Side-chain choices for an antibody against a Bacillota transporter binding protein

A helical surface that mixes hydrophobic side chains with amides and charges asks two things of a binder: cover the nonpolar patches, and leave the polar groups among them with partners or access to water. The target here, a branched-chain amino acid ABC transporter substrate-binding protein from Bacillota (possibly a single domain of it), presents such a surface to an antibody Fv. All complexes described are computed models, and the binding outcomes are predictions drawn from them rather than measurements.

Target sequence: MSVIEKDKIDGIGKSKSNKELLFLITDHLDWSDERYHLVTLQDKINSYVLYIETEQFKEIYTDDEFDFFTIEIHFKYPIIEKCSQFLDVVAKQLGQYDIKISAQTN

Starting Fv: VH: QVQLQESGPGLVKPSETLSLTCTVSGFSVSSDNYHWVRQAPGKGLEWLGVIYRSGSTSYNTPFTSRLTISVDTSKNQFSLKLSSVTAADTAVYYCARENALMEFHWGQGTLVTVSS VL: EIVLTQSPDFQSVTPKEKVTITCRASQSLLLNLHWYQQKPDQSPKLLIKHVYELESGIPSRFSGSGSGTDFTLTINSLEAEDAATYYCQQTYDELLTFGQGTKLEIK

Here is the predicted structure of the unmutated complex.
Amino acid sequence: MSVIEKDKIDGIGKSKSNKELLFLITDHLDWSDERYHLVTLQDKINSYVLYIETEQFKEIYTDDEFDFFTIEIHFKYPIIEKCSQFLDVVAKQLGQYDIKISAQTN
Amino acid sequence: QVQLQESGPGLVKPSETLSLTCTVSGFSVSSDNYHWVRQAPGKGLEWLGVIYRSGSTSYNTPFTSRLTISVDTSKNQFSLKLSSVTAADTAVYYCARENALMEFHWGQGTLVTVSS
Amino acid sequence: EIVLTQSPDFQSVTPKEKVTITCRASQSLLLNLHWYQQKPDQSPKLLIKHVYELESGIPSRFSGSGSGTDFTLTINSLEAEDAATYYCQQTYDELLTFGQGTKLEIK
């Protein structure tokens, strides 16, 4: 499961505080096609936001109440400046809905 | 189904305050971001400002001194007040809801005429 | 402030023709450019978000392309009901802005 499979969740779990629901995106793409990569990320993030906003996670976490949600992106390749700018905009937009963005390179 | 309906006086005198209300049905007003946009007759769309789900606001630069956007959760409404109006403020005023998917849903608009 | 400049301002078009409308931004927007359709005496309707994503219920004859500063809305086979004014909008900056509009009329 990876970033190119927008209809699937690559990973989901509660954080140690049990107030955060964590979502994983596994991004295996290099930056040879920057536009395709950003489009693919946008699509994947939108699918996770839809899952969160329609509360589909309650099928698994029936009795939990979460204060916020985090979409954590694990990049195989180092992110480029355009990607950092992209994620900054997305993080600002989604932060209004208690959805946080974090990124790391594996 | 989210529905948005603008309401308020259609005629406002110069120098007075234009006051509009947007009534939200089918969804809680506190769940999303809400915008005001206007369109002068025969002109393009002009963004006025937003009230965020948090209650904070952001206003377009020309309007920062005259515009107030607020929310009344008990009536499921948000509102616009624009002070010191002139004929240049004559426009159709739209309210709009922005959800987390960046989907904008617009009210039908209400014409406000500023005239003596 | 991010300025969006559309071209053309007005175009008279024949049904079944391909129509192209452009939007040029004063700075890079990445994918934060959206297209609206507004018919006379109606509110604006979102057609395309994030440059390329068709909204639900929008016909496939509409498409969007571009990135950075140059963006294009294309109607591949114009229908009579497509007579409207089209606006681009950016959400890259907190201060949202619209293009000045492009009016399409049917010949």
């Amino acid at each position: 499961m990876s970033v190119i499979e927008k209809d699937k969740i690559d990973g989901i779990g509660k954080s140690k505080s049990n107030k955060e629901l964590l979502f994983l995106i596994t991004d295996h793409l290099d930056w040879s096609d920057e536009r395709y990569h950003l489009v693919t990320l946008q699509d994947k993030i939108n699918s996770y936001v839809l899952y969160i906003e329609t509360e589909q996670f309650k099928e698994i976490y029936t009795d939990d109440e979460f204060d916020f949600f985090t979409i954590e992106i694990h990049f195989k390749y180092p992110i480029i400046e355009k990607c950092s700018q992209f994620l900054d905009v997305v993080a600002k937009q989604l932060g209004q809905y208690d959805i946080k963005i974090s990124a790391q390179t594996n | 189904q989210v529905q948005l309906q603008e309401s308020g006086p259609g005629l406002v005198k110069p120098s007075e305050t234009l006051s509009l209300t947007c009534t939200v049905s089918g969804f809680s007003v506190s769940s999303d971001n809400y915008h005001w946009v206007r369109q002068a007759p025969g002109k393009g769309l002009e963004w006025l400002g937003v009230i965020y789900r948090s209650g904070s606001t952001s206003y377009n630069t020309p309007f920062t001194s005259r515009l107030t956007i607020s929310v009344d959760t008990s009536k499921n409404q948000f509102s616009l007040k624009l002070s010191s109006v002139t004929a240049a403020d004559t426009a159709v005023y739209y309210c709009a809801r922005e959800n987390a998917l960046m989907e904008f849903h617009w009210g039908q608009g209400t014409l406000v005429t500023v005239s003596s | 402030e991010i300025v969006l400049t559309q071209s053309p301002d007005f175009q008279s078009v024949t049904p079944k023709e391909k129509v192209t409308i452009t939007c040029r931004a004063s700075q890079s927007l990445l994918l934060n450019l959206h297209w609206y359709q507004q018919k006379p005496d109606q509110s604006p309707k979102l057609l395309i978000k994030h440059v390329y994503e068709l909204e639900s219920g929008i016909p496939s004859r509409f498409s969007g392309s571009g990135s950075g500063t140059d963006f294009t809305l294309t109607i591949n086979s114009l229908e009579a009901e497509d007579a409207a004014t089209y606006y681009c909008q950016q959400t890259y900056d907190e201060l949202l802005t619209f293009g000045q509009g492009t009016k399409l009329e049917i010949k």

Numbering runs sequentially along each chain and follows no antibody scheme. At the start, the heavy chain gathers around target Gln96 and Tyr97 and reaches Val49 and Leu50. The light chain meets the target stretches from Arg35 to Asn46 and from Lys82 to Gln93. Each variant is made from, and compared with, the working design, meaning the best one so far.

Variant 1. Heavy-chain p.Asn99Trp replaces a CDR-H3 residue whose backbone hydrogen bonds to target Tyr97. The change is predicted to be very harmful and is dropped. The model gives no reliable placement for the Fv. Tryptophan has the same backbone groups, so the likely difficulty is fitting its indole without moving the loop.

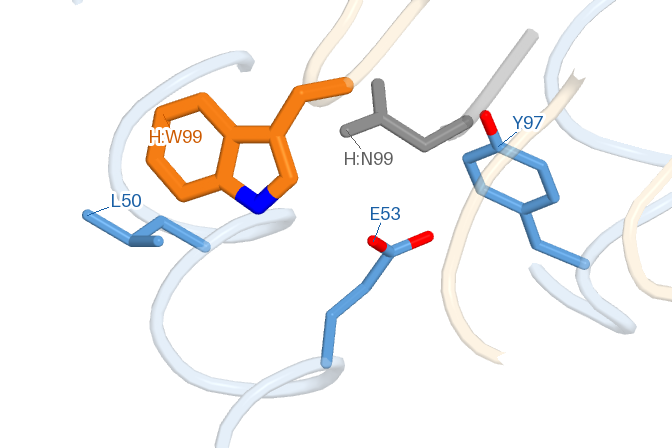
Heavy-chain p.Asn99Trp is shown with the old side chain in gray, the new one in orange, and target Leu50, Glu53 and Tyr97 in blue. Throughout, dashed lines are the polar contacts of just the one model drawn; a bond that most other predictions lack is treated as absent in the text.

Variant 2. Heavy-chain p.Asp32Pro alters a CDR-H1 residue resting against target Tyr97. It comes out far behind in the prediction and is set aside. Proline still touches Tyr97, and heavy-chain Asn33 gains a hydrogen bond to target Gln96, but packing is lost elsewhere, including between heavy-chain Arg53 and Tyr97 and between the light chain and target Leu38 and Lys82. Proline's restricted backbone may reshape the loop and shift the whole Fv.

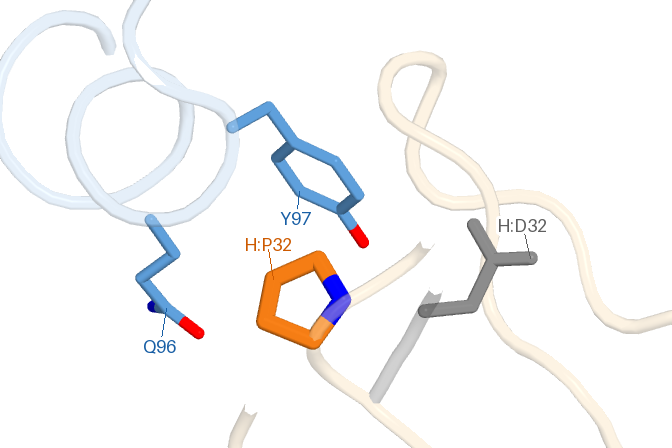
Heavy-chain p.Asp32Pro appears beside target Gln96 and Tyr97.

Variant 3. Heavy-chain p.Leu101Trp enlarges the CDR-H3 side chain that lies on target Asn46, Val49 and Leu50. This variant is expected to be a much weaker binder, so leucine stays. Its bound arrangement is uncertain. A broad, rigid ring probably needs more room than this patch of helix offers.

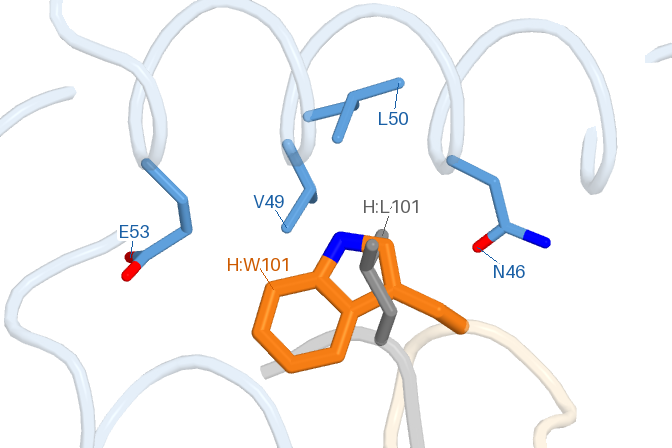
Heavy-chain p.Leu101Trp is drawn with target Asn46, Val49, Leu50 and Glu53.

Variant 4. Heavy-chain p.Asn33Tyr exchanges a CDR-H1 amide that hydrogen bonds to target Tyr97 for a phenol. The replacement is predicted to be severely damaging and is not kept. No dependable complex emerges. Tyrosine can also form hydrogen bonds, but its long reach and flat ring may fit poorly here.

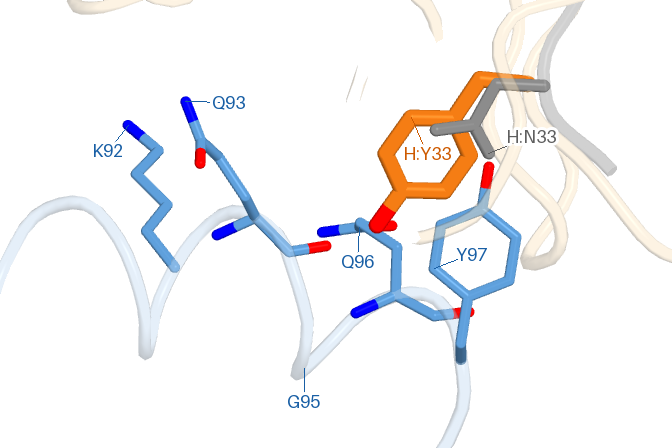
Heavy-chain p.Asn33Tyr is overlaid on the earlier design's pose, near target Lys92, Gln93, Gln96 and Tyr97.

Variant 5. Heavy-chain p.Ala100Met lengthens a CDR-H3 residue in contact with target Glu53 and Tyr97. It is predicted to be strongly deleterious, and alanine remains. The new contacts cannot be assigned with confidence. Alanine lies where separate helical stretches of the target meet, plausibly with space for little beyond a methyl group.

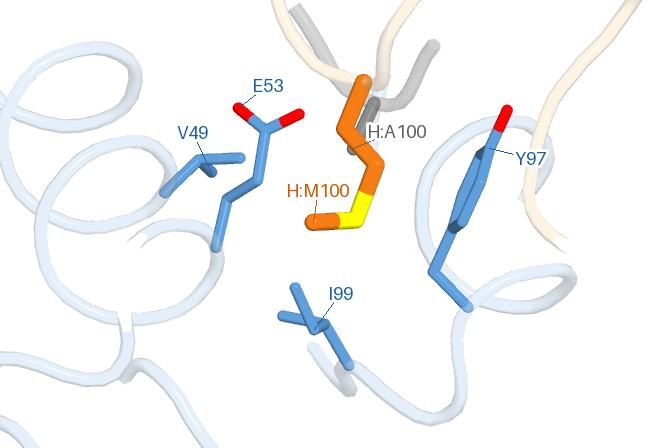
Heavy-chain p.Ala100Met is shown among target Val49, Glu53, Tyr97 and Ile99.

Variant 6. Heavy-chain p.Asn33Met puts a flexible thioether in place of the amide bonded to target Tyr97. The variant falls far behind in the prediction and is discarded. With no trustworthy pose, the cause is unclear. Methionine may give up the polar contact without settling into a shape that repays the loss.

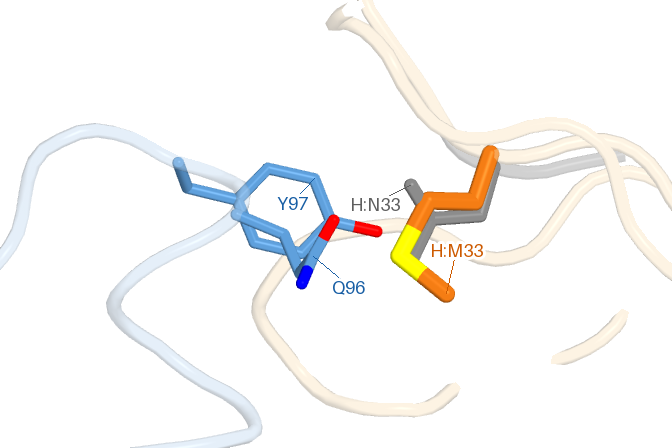
Heavy-chain p.Asn33Met appears with target Gln96 and Tyr97.

Variant 7. Heavy-chain p.Ala100Pro places a ring where alanine meets target Glu53 and Tyr97. It is predicted to be highly damaging, leaving the working design unchanged. The model does not settle on a binding mode. Proline adds modest bulk, removes the backbone NH and restricts the loop, any of which could spoil a close fit.

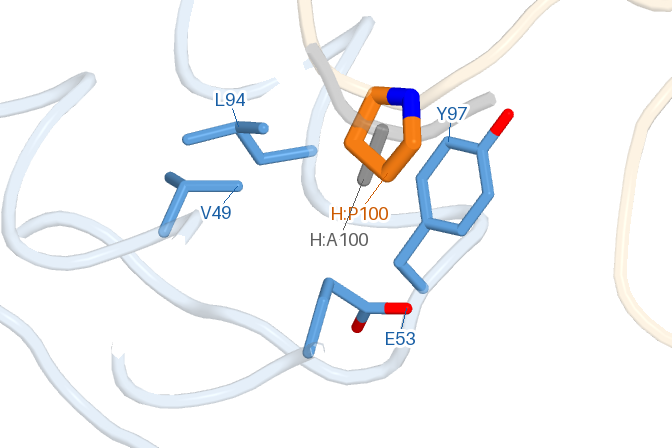
Heavy-chain p.Ala100Pro is drawn near target Val49, Glu53, Leu94 and Tyr97.

Variant 8. Light-chain p.Thr91Asp changes a CDR-L3 residue whose backbone hydrogen bonds to target Gln93. A much weaker binder is expected, and threonine is retained. The complex is too uncertain to inspect. A carboxylate may be costly to shield from water here, or threonine's branched side chain may help hold the loop in shape.

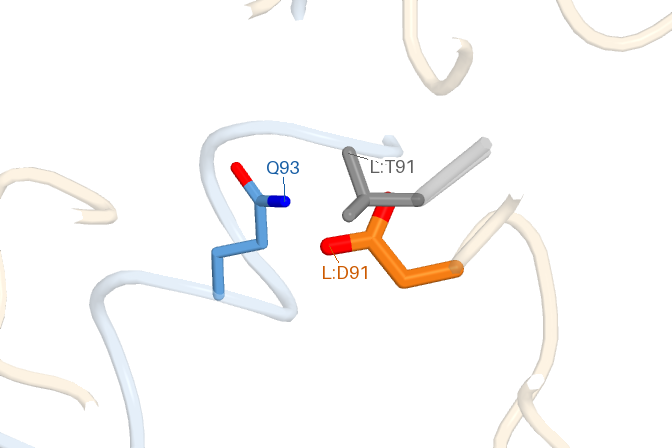
Light-chain p.Thr91Asp is shown beside target Gln93.

Variant 9. Light-chain p.Asn32Phe replaces a CDR-L1 residue that only grazes target Val89 and Gln93. It is predicted to be beneficial and enters the working design. The ring lies against target Phe86, Val89 and Val90, and covering this hydrophobic patch is the likely source of the gain. Hydrogen bonds also shift: target Gln93 pairs with heavy-chain Glu98 and the heavy-chain Asn99 backbone instead of light-chain Thr91, while light-chain Glu53 loses its bond to target Asn46.

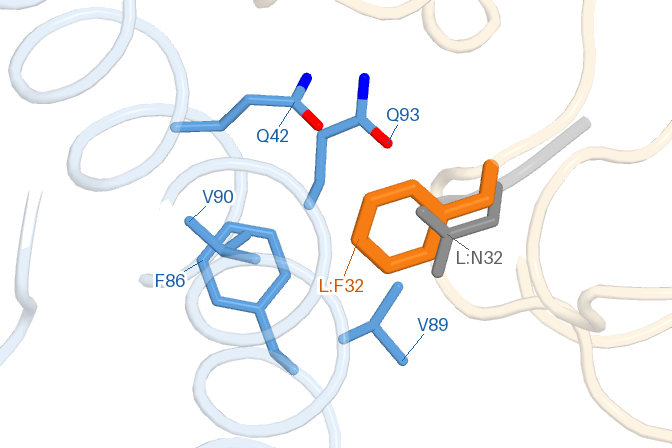
Light-chain p.Asn32Phe appears with target Gln42, Phe86, Val89, Val90 and Gln93.

Variant 10. Light-chain p.Phe32Val shrinks the side chain now covering target Phe86, Val89 and Val90. The replacement is predicted to be very harmful, so phenylalanine stays. The Fv cannot be placed reliably. Valine is probably too short to reach across the patch, suggesting that hydrophobicity alone is insufficient.

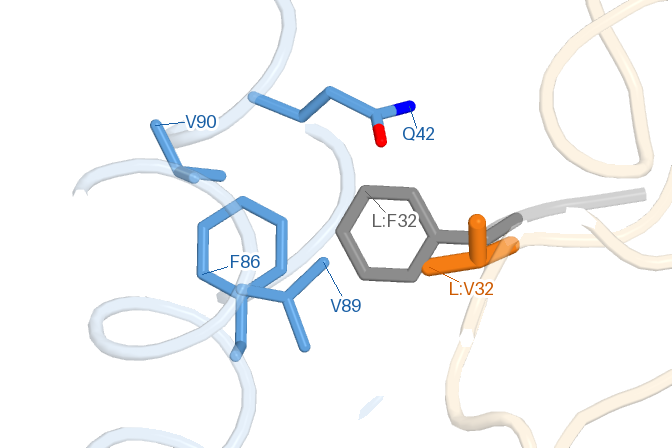
Light-chain p.Phe32Val is drawn with target Gln42, Phe86, Val89 and Val90.

Variant 11. Light-chain p.Phe32Trp enlarges the ring that sits on target Phe86, Val89 and Val90. It comes out far behind in the prediction and is not adopted. Tryptophan keeps those partners and adds target Gln93, while heavy-chain Ala100 parts from target Glu53. The contacts do not explain so large a setback, though the wider indole may strain the fit.

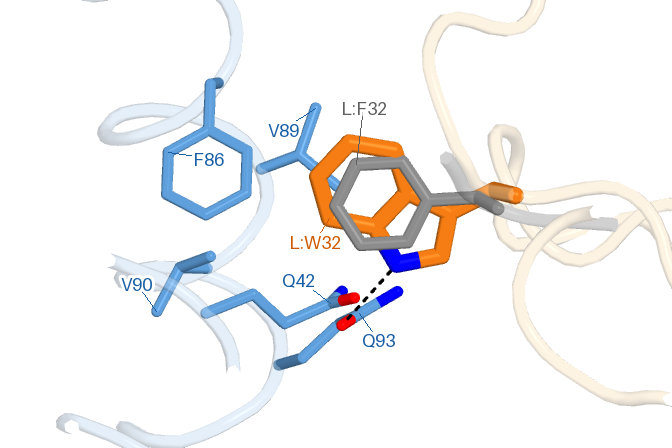
Light-chain p.Phe32Trp is shown near target Gln42, Phe86, Val89, Val90 and Gln93.

Variant 12. Heavy-chain p.Leu101Val shortens a side chain that, in the working design, touches target Asn46 and Val49. The change is predicted to be roughly neutral, and leucine is kept. Valine reaches the same residues, which suggests that a smaller aliphatic group is enough. Elsewhere, the heavy-chain Ala100 backbone gains a hydrogen bond to target Tyr97, and heavy-chain Arg53 loses its salt bridge to target Asp98.

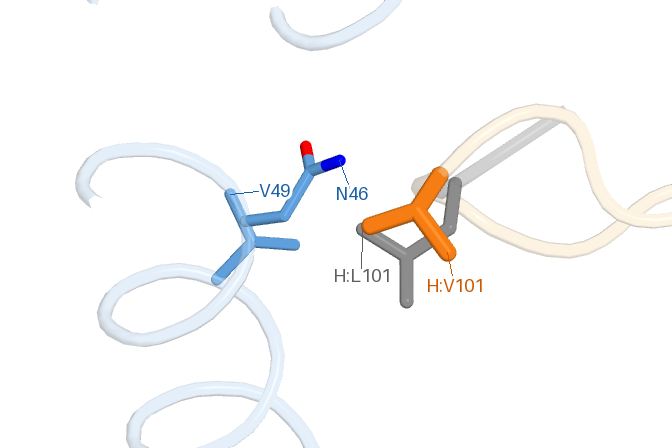
Heavy-chain p.Leu101Val appears beside target Asn46 and Val49.

Variant 13. Heavy-chain p.Ala100Leu adds a branched group where alanine contacts target Glu53 and Tyr97 and now hydrogen bonds through its backbone to Gln93. This is predicted to be strongly deleterious and is dropped. No credible pose is obtained. Taken with methionine and proline, the result points to a tight space at this part of CDR-H3.

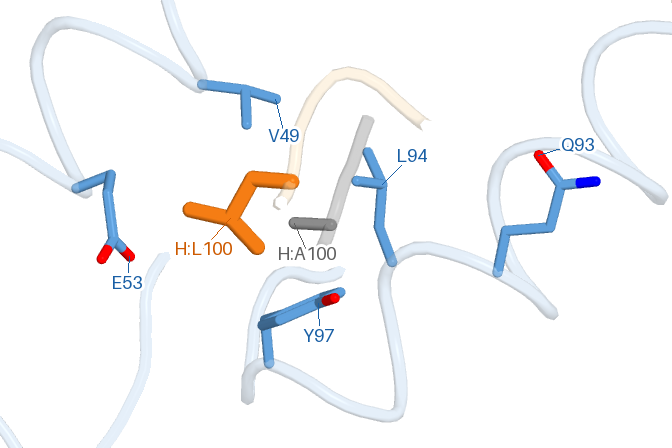
Heavy-chain p.Ala100Leu is drawn among target Val49, Glu53, Gln93, Leu94 and Tyr97.

Variant 14. Heavy-chain p.Arg53Ile removes a CDR-H2 arginine that hydrogen bonds to the target Gln96 backbone, leans on Tyr97 and forms a salt bridge with Asp98. The variant is expected to be a weaker binder, so arginine remains. Isoleucine preserves only the packing against Tyr97, and heavy-chain Glu98 and Asn99 lose their bonds to target Gln93. Arginine's long reach and polar tip probably suit this end of the helix better than a short hydrocarbon does.

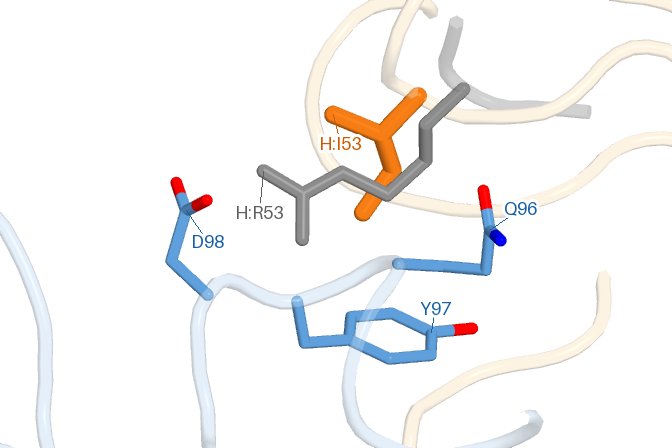
Heavy-chain p.Arg53Ile is shown with target Gln96, Tyr97 and Asp98.

Variant 15. Heavy-chain p.Asn99Tyr replaces an asparagine whose backbone now bonds to target Gln93. It is predicted to be severely damaging and is set aside. Tyrosine finds target Leu50, but the surrounding interface rearranges: heavy-chain Arg53 leaves target Gln96 and Asp98 for target Glu53, which also comes close to the like-charged heavy-chain Asp32. An aromatic ring at this position seems to push the heavy-chain loops out of register.

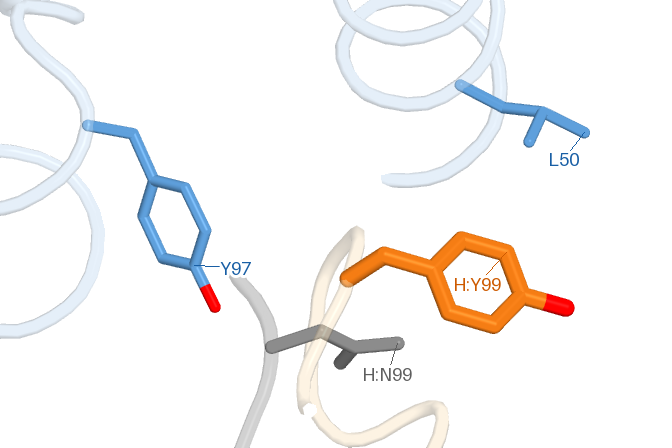
Heavy-chain p.Asn99Tyr appears near target Leu50 and Tyr97.

Variant 16. Light-chain p.Leu30Ile moves the branch point of a CDR-L1 side chain lying against target Lys82, Gln85 and Phe86. It comes out ahead in the prediction and is carried forward. Isoleucine has the same partners. The heavy-chain Ala100 backbone gains a bond to target Tyr97 and light-chain Tyr52 reaches target Arg35, while Ala100 leaves target Glu53 and the salt bridge to target Asp98 disappears. These exchanges offer no clear explanation, although branching nearer the backbone may steady the loop.

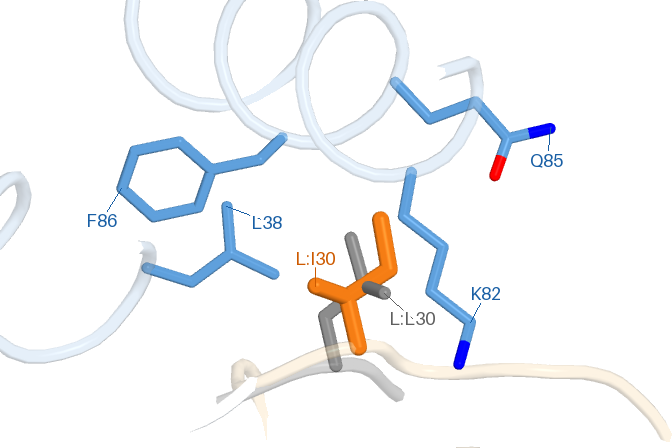
Light-chain p.Leu30Ile is drawn with target Leu38, Lys82, Gln85 and Phe86.

Variant 17. Heavy-chain p.Asn33Leu replaces an amide that at this stage hydrogen bonds to target Gln96. It is predicted to be advantageous and joins the working design. Leucine nestles against target Gln96 and Tyr97. CDR-H3 gives up hydrogen bonds to target Gln93 but regains the Asn99 backbone bond to Tyr97 and packing against target Glu53 and Leu50. Leucine branches as asparagine does, so it may fit where tyrosine and methionine do not. Those replacements lack the accompanying light-chain changes, however, so shape may not be the whole difference.

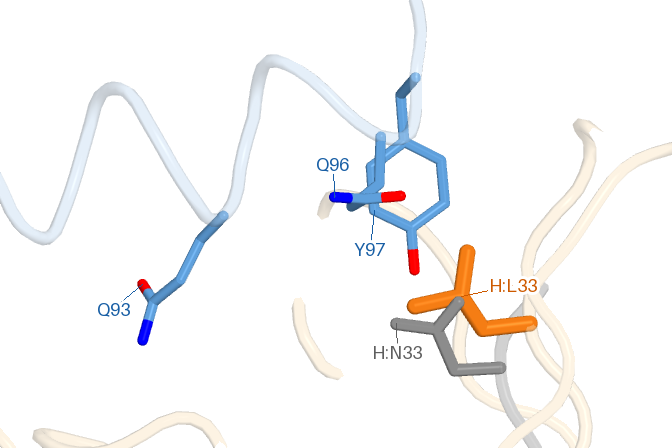
Heavy-chain p.Asn33Leu is shown beside target Gln93, Gln96 and Tyr97.

The best design overall combines light-chain p.Asn32Phe, light-chain p.Leu30Ile and heavy-chain p.Asn33Leu. It comes out far ahead of the starting Fv in the prediction, and its interface is modelled with confidence.

Final Fv: VH: QVQLQESGPGLVKPSETLSLTCTVSGFSVSSDLYHWVRQAPGKGLEWLGVIYRSGSTSYNTPFTSRLTISVDTSKNQFSLKLSSVTAADTAVYYCARENALMEFHWGQGTLVTVSS VL: EIVLTQSPDFQSVTPKEKVTITCRASQSLILFLHWYQQKPDQSPKLLIKHVYELESGIPSRFSGSGSGTDFTLTINSLEAEDAATYYCQQTYDELLTFGQGTKLEIK

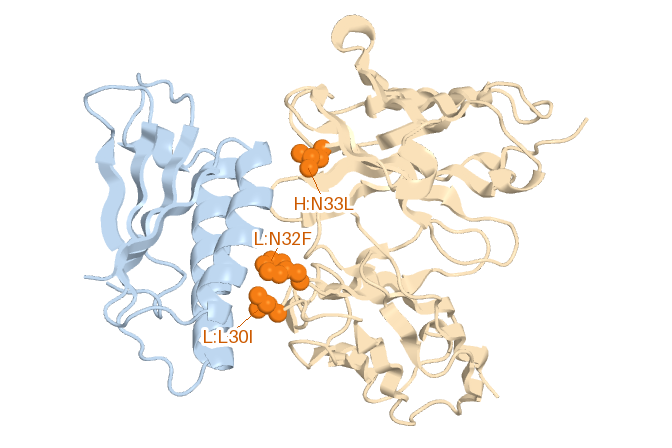
The whole final complex is shown with the target in pale blue, the binder in pale orange and the side chains that differ from the start as orange spheres.

On the light chain, the predictions favor well-sized hydrophobic cover for the target helix bearing Phe86, Val89 and Val90, with phenylalanine at position 32 and isoleucine at 30. Light-chain Leu31 and Tyr92 add packing, while light-chain Tyr52 and Glu53 hydrogen bond to the strip formed by target Gln42, Asp43 and Asn46. Alternatives at these supporting positions are untested.

On the heavy chain, the predictions favor a close fit around target Gln96 and Tyr97: leucine at 33, arginine at 53, asparagine at 99 and alanine at 100. Arg53 ends up packing against target Tyr97 and bonding to its backbone, so its salt bridge appears dispensable. Heavy-chain position 101, facing target Val49, accepts leucine or valine.

The predictions argue against aromatic rings at heavy-chain 33, 99 and 101, methionine at heavy-chain 33, isoleucine at heavy-chain 53, added bulk at heavy-chain 100, and proline at heavy-chain 32 or 100. On the light chain, they disfavor aspartate at 91 and both valine and tryptophan at 32. In these models, the target rewards added hydrophobic surface where its size and shape suit the available space and CDR-H3 stays compact.